The surface this nanobody covers on methenyltetrahydrofolate cyclohydrolase, from Gammaproteobacteria, is made of several helices and their neighbouring loops, with hydrophobic side chains lying among charged ones. All structures and outcomes described here are computed, and none has been measured.

Target sequence: MDWHGIQKEVRYLHRELWRKRHSLCPYAGDNPLRLLEPQTIARVLDVQYQELGNLGEQVFSLRGKKFAVAGLVDRQAGRIAVSDGYSDKVKRFTAGHEFGHWVLHPNEVIHRDRPIDGSWLNMPKPAFEKEADFFSACLLLPDNLLKQHFRVRFQTDSRLVFNETAAFHVCSQRAKELVTAQAGSLERELAVARCRSFGGTHFDSLADTFRVSDTAMARRIKELGLIEWP

Starting nanobody: EVQLVESGGGQVETGGSLRLSCQASGSVSDISITAWFRQRPGKEREFVATILSYSGRTTYGSSVKGRFTISRDNAKSTVYLQMNSLKPEDTAVYYCYARAQLKQSWGQGTQVTVSS

Co-folded model of the target and the binder:
Amino acid sequence: MDWHGIQKEVRYLHRELWRKRHSLCPYAGDNPLRLLEPQTIARVLDVQYQELGNLGEQVFSLRGKKFAVAGLVDRQAGRIAVSDGYSDKVKRFTAGHEFGHWVLHPNEVIHRDRPIDGSWLNMPKPAFEKEADFFSACLLLPDNLLKQHFRVRFQTDSRLVFNETAAFHVCSQRAKELVTAQAGSLERELAVARCRSFGGTHFDSLADTFRVSDTAMARRIKELGLIEWP
Amino acid sequence: EVQLVESGGGQVETGGSLRLSCQASGSVSDISITAWFRQRPGKEREFVATILSYSGRTTYGSSVKGRFTISRDNAKSTVYLQMNSLKPEDTAVYYCYARAQLKQSWGQGTQVTVSS
């Protein structure tokens, strides 16, 4: 799959959000993260956005678990809706997923989704759902913004070299476990996504700052190669 | 802005073939998605085929899968719909669709008529 085209669509959207920021969100100031609200994004896309208590009785089954409808695209009505029965982080990522369908998948005239938390690990799904997930991740976790916040927190010019000292500062209780974590696992990225202090400095975690799940942030950190294994 | 002009429609007998062309002009380098839709008599516009600019991934409506092929020539800014094994129920106005810079564009449509 070629992800470059999806990143290009998201960059157009980020540019439009920034260009129109003063009319869209007069109190955003210099903080571009404040522009990444579903209602604001919907205005740029010229689509109606709603958060509703009930999106219908359709039930999704996945690995024997049942999920209610959490997201909806309705092109005939010009509308995207998400269930307000989920956490802020799930609602935001689900909304980004539906915006992905809106931008990328014109053949999906009416489409319903389960709650989307940004975790793709070990989950088979159709290619168009993977595309919508990636769109949401890129939309909510802009690479330049994430790198900026990462480098300030972890006091680095580029990547965090995950040696014993870094592991101790990230999570002293699990430092040995993290240093010996299996290559290809998400353990170090999850620890970094949740990290609230490093090198004597305290801060909100990256996951909380971007208002996404720990797993979504961890996967984005891995996608961008921000952690180097010694 | 992107402008789309379809061509290649016409009359053909059942079992025949046609190739539709959709030529794009304007901001063509910004096109992310090109698609074909059709509107059969008395029906709403329906999806036929999609090609994604960034991956080349194609998707087809169930009624045309295996018979129609969407393809793209980037040098000519043209998207094609090769229609084989045509049936009377394929009679419709066929519309080219594109998305560029978050905006949708539609062509004027080209008539395809499949006779018994």

Initially, binder Ile33 and Tyr97 rest on target Pro106, while binder Tyr54 and Leu102 lie along the target's N-terminal helix. Each trial modifies the reference, meaning the best design so far, and is compared with it.

Trial 1 puts leucine in place of Ile33 in CDR1 and tryptophan in place of Gln104 in CDR3, for a predicted gain. The glutamine has no steady contact, whereas the tryptophan hydrogen-bonds to the backbone of target Trp102 and lies against target Pro106. Binder residue 33 keeps target Leu104 but leaves Pro106. The new ring plausibly helps, though the replacements are not tested separately. Both carry forward.

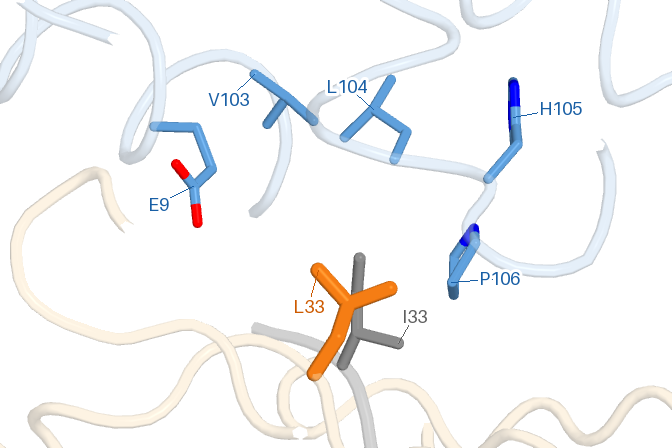
Leucine (orange) in place of Ile33 (gray), with target Val103, Leu104 and Pro106 (blue). Dashes in these pictures mark polar contacts in a single prediction; the discussion ignores those that don't recur across predictions.

Trial 2 tries leucine in place of Tyr54 in CDR2 and threonine in place of Tyr97 in CDR3, and the modelled interaction gets far weaker. In the reference, the first ring covers target Gly5 and Lys8, the second target Arg75 and Pro106. The variant cannot be placed reliably, so lost packing is only a possible cause.

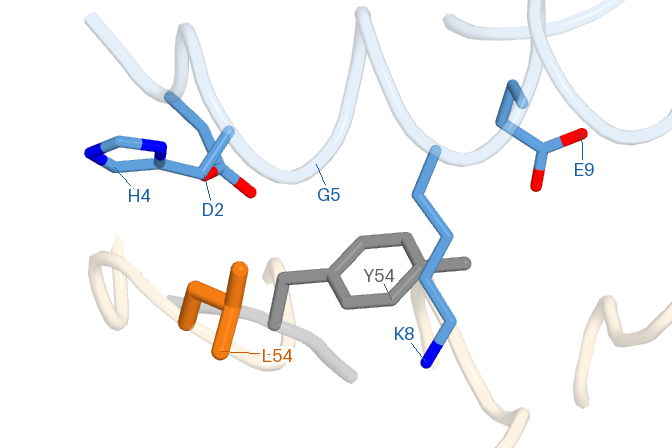
Leucine in place of Tyr54, with target Gly5, Lys8 and Glu9.

Trial 3, with serine in place of Asp30 in CDR1 and arginine in place of Trp104, brings a large predicted loss. No dependable pose emerges. Binder Asp30 has no steady partner, so suspicion falls on removing the tryptophan from target Trp102 and Pro106.

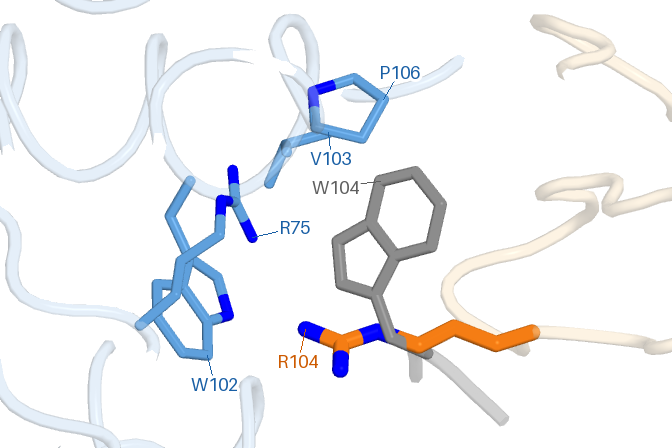
Arginine in place of Trp104, with target Arg75, Trp102 and Pro106.

In trial 4, arginine in place of Tyr54 greatly weakens the modelled interaction. A ring resting on target Gly5 and Lys8 gives way to a positive charge near that lysine, which suggests repulsion.

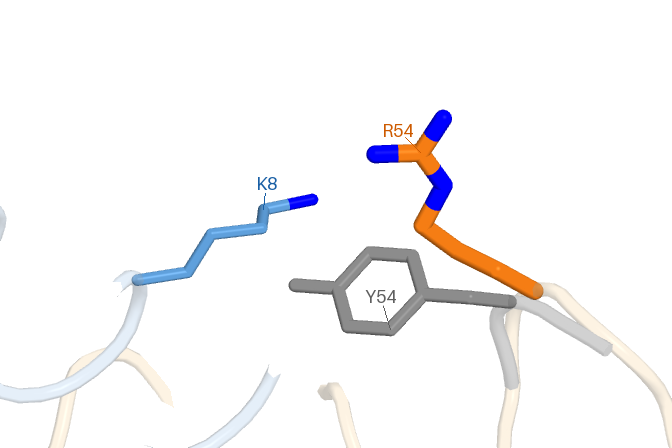
Arginine in place of Tyr54 near target Lys8, with the old binder laid onto the new pose.

Trial 5 sets arginine in place of Leu52 in CDR2, and the modelled interaction gets stronger. The leucine only grazes target Leu104. Arginine hydrogen-bonds to that residue's backbone and forms a salt bridge with target Glu131, so its reach and charge appear to suit this spot. It joins the reference.

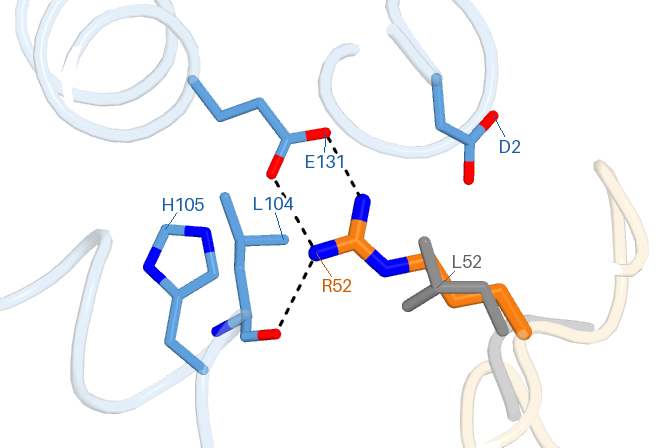
Arginine in place of Leu52, with target Asp2, Leu104 and Glu131.

Trial 6, tryptophan in place of Asp30, yields a predicted gain and is kept. The aspartate brushes target Tyr12 and the tryptophan finds no steady partner, so local contacts do not explain the result. Elsewhere, binder Arg52 adds a salt bridge to target Asp2, while binder Gln101 leaves target Tyr12.

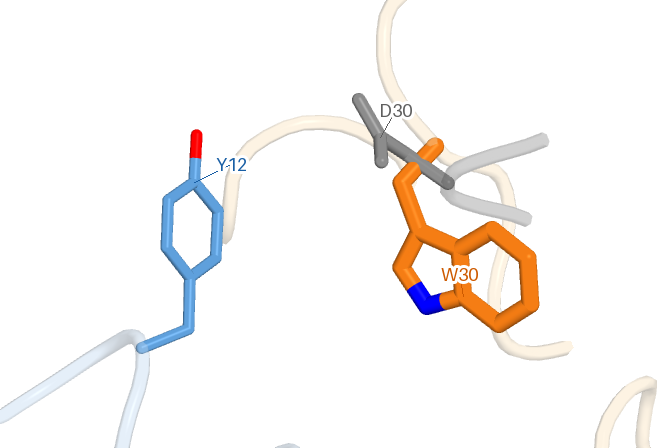
Tryptophan in place of Asp30, with target Tyr12.

Trial 7 combines asparagine in place of Tyr97 with threonine in place of Leu102, both in CDR3, and the predicted loss is large. The tyrosine hydrogen-bonds to target Arg75 and packs against it and Pro106, while the leucine sits among target Tyr12, Leu13 and Glu16. Smaller polar side chains probably cover these surfaces poorly, but there is no trustworthy pose to check.

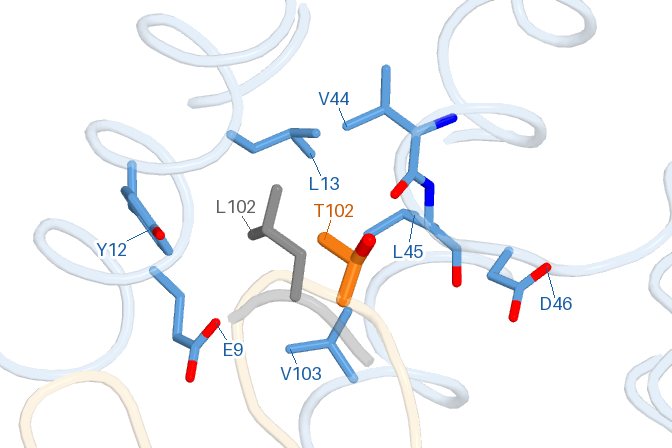
Threonine in place of Leu102, laid onto the earlier design's pose, with target Tyr12, Leu13 and Leu45.

Trial 8 puts leucine in place of Ser29 in CDR1 and asparagine in place of Tyr54, leaving the modelled interaction about the same. Binder residue 29 loses a marginal touch on target Tyr12. The asparagine only skims target Asp2, Gly5 and Lys8, giving up the tyrosine's packing and hydrogen bond to the lysine. The ring therefore seems dispensable, which supports charge as the problem in trial 4. The reference stands.

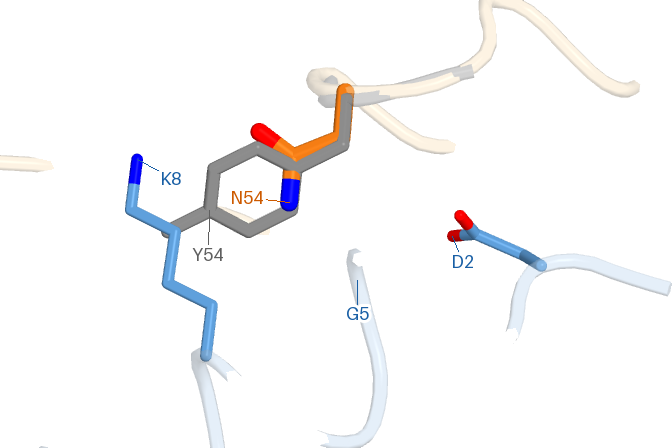
Asparagine in place of Tyr54, with target Asp2, Gly5 and Lys8.

In trial 9, isoleucine in place of Thr59 in CDR2 and glycine in place of Tyr97 produce a large predicted loss. Isoleucine settles more closely on target Asn107, but glycine abandons target Arg75 and Pro106, and binder Arg52 loses its bridge to target Glu131. Every variant lacking binder Tyr97 has fared badly, suggesting it matters, although each carries a second replacement.

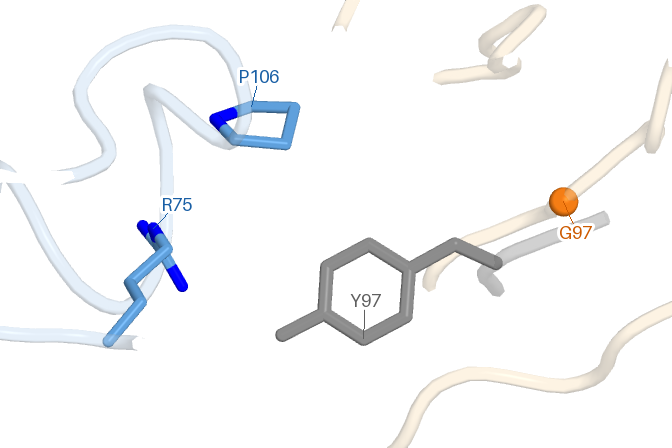
Glycine in place of Tyr97, with target Arg75 and Pro106.

With histidine in place of Trp104, trial 10 makes the modelled interaction much weaker. The smaller ring hardly reaches target Arg75 and Trp102, losing the backbone hydrogen bond and the packing against target Trp102 and Pro106. Binder Phe37 also leaves target Val109. This lone replacement isolates the tryptophan's value, which may include seating its neighbours.

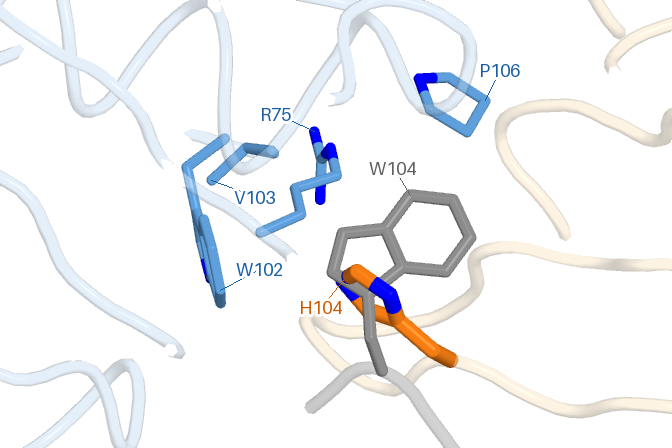
Histidine in place of Trp104, with target Arg75, Trp102 and Pro106.

Trial 11 introduces asparagine in place of Leu33 and leucine in place of Arg99 in CDR3, giving a predicted gain. Binder residue 33 trades packing against target Leu104 for hydrogen bonds to the backbone of target Val103 and Leu104, plus contact with Pro106. Binder residue 99 stays on target Val103 but loses a salt bridge to target Glu9. Satisfying the backbone's polar groups may outweigh that bridge, though neither replacement can be credited alone. Both enter the reference.

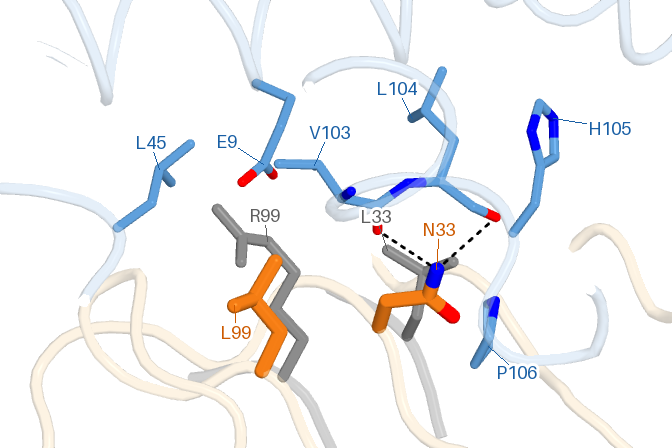
Asparagine in place of Leu33 and leucine in place of Arg99, with target Glu9, Val103, Leu104 and Pro106.

Trial 12 has leucine in place of Arg52 and glutamine in place of Trp104, and the modelled interaction weakens. Leucine cannot bridge to target Asp2 and Glu131, and glutamine retains only packing against target Trp102. Both backbone hydrogen bonds disappear. New contacts from binder Trp30 to target Lys8 and Glu9 apparently fail to compensate.

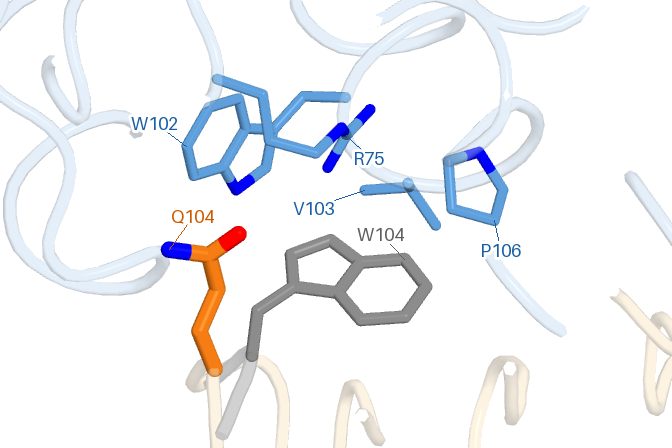
Glutamine in place of Trp104, with target Trp102, Val103 and Pro106.

Trial 13, phenylalanine in place of Arg52 with glutamate in place of Trp104, gives a large predicted loss. Phenylalanine still lies on target Leu104 but makes none of the arginine's polar contacts. Glutamate gains a salt bridge to target Arg75 while giving up target Val103, Pro106 and the backbone hydrogen bond, seemingly a poor exchange.

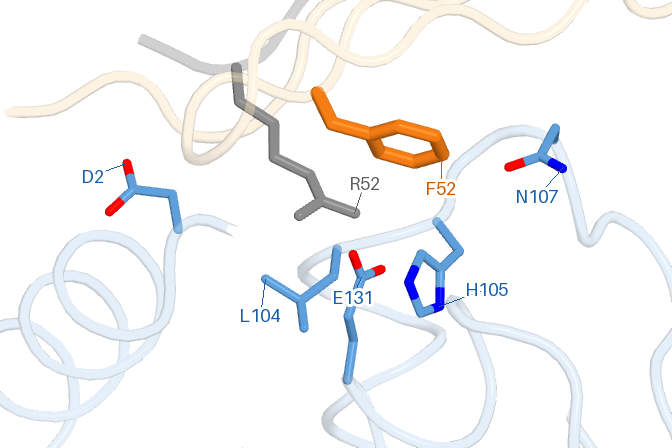
Phenylalanine in place of Arg52, with target Asp2, Leu104 and Glu131.

Trial 14 puts asparagine in place of Ser55 in CDR2 and glycine in place of Leu102, for a predicted loss. Like the serine, the asparagine contacts target Asp2, although binder Arg52 loses its bridge there. Glycine forfeits the leucine's packing against target Tyr12, Leu13, Glu16 and Leu45, which is perhaps the greater cost.

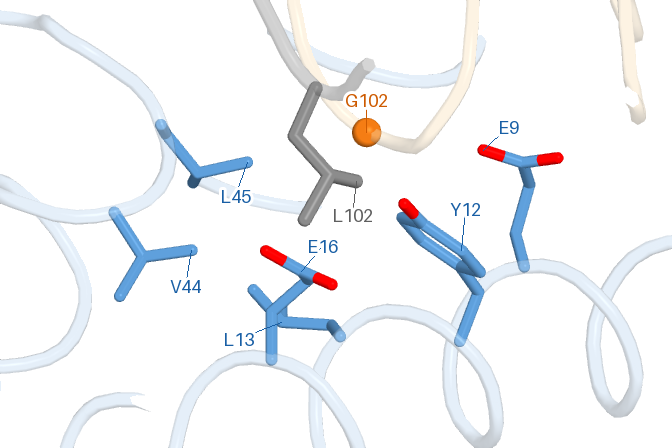
Glycine in place of Leu102, with target Tyr12, Leu13, Glu16 and Leu45.

The best design overall comes from trial 11 and is a large predicted gain over the start, with a confidently modelled interface. Its new residues are Trp30, Asn33, Arg52, Leu99 and Trp104.

Final nanobody: EVQLVESGGGQVETGGSLRLSCQASGSVSWISNTAWFRQRPGKEREFVATIRSYSGRTTYGSSVKGRFTISRDNAKSTVYLQMNSLKPEDTAVYYCYALAQLKWSWGQGTQVTVSS

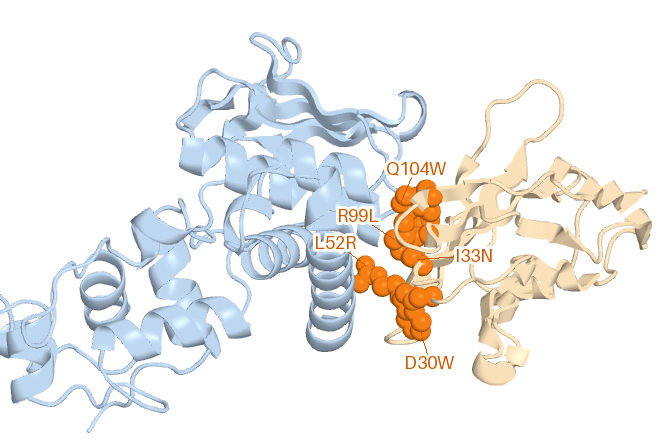
The final complex, with the target pale blue, the binder pale orange and side chains that differ from the start as orange spheres.

The predictions favor a binder that grips the target from Trp102 to Pro106 through both packing and backbone hydrogen bonds. The clearest evidence is for tryptophan at binder position 104 and for arginine at 52, which also reaches target Asp2 and Glu131. Paired replacements support tyrosine at binder position 97, leucine at 102, and asparagine at 33 together with leucine at 99. Tryptophan at binder position 30 is favored for unclear reasons, though it ends up against target Tyr12. The changes to avoid are a positive charge at binder position 54 beside target Lys8, smaller side chains at binder positions 97, 102 or 104, and a purely hydrophobic one at 52.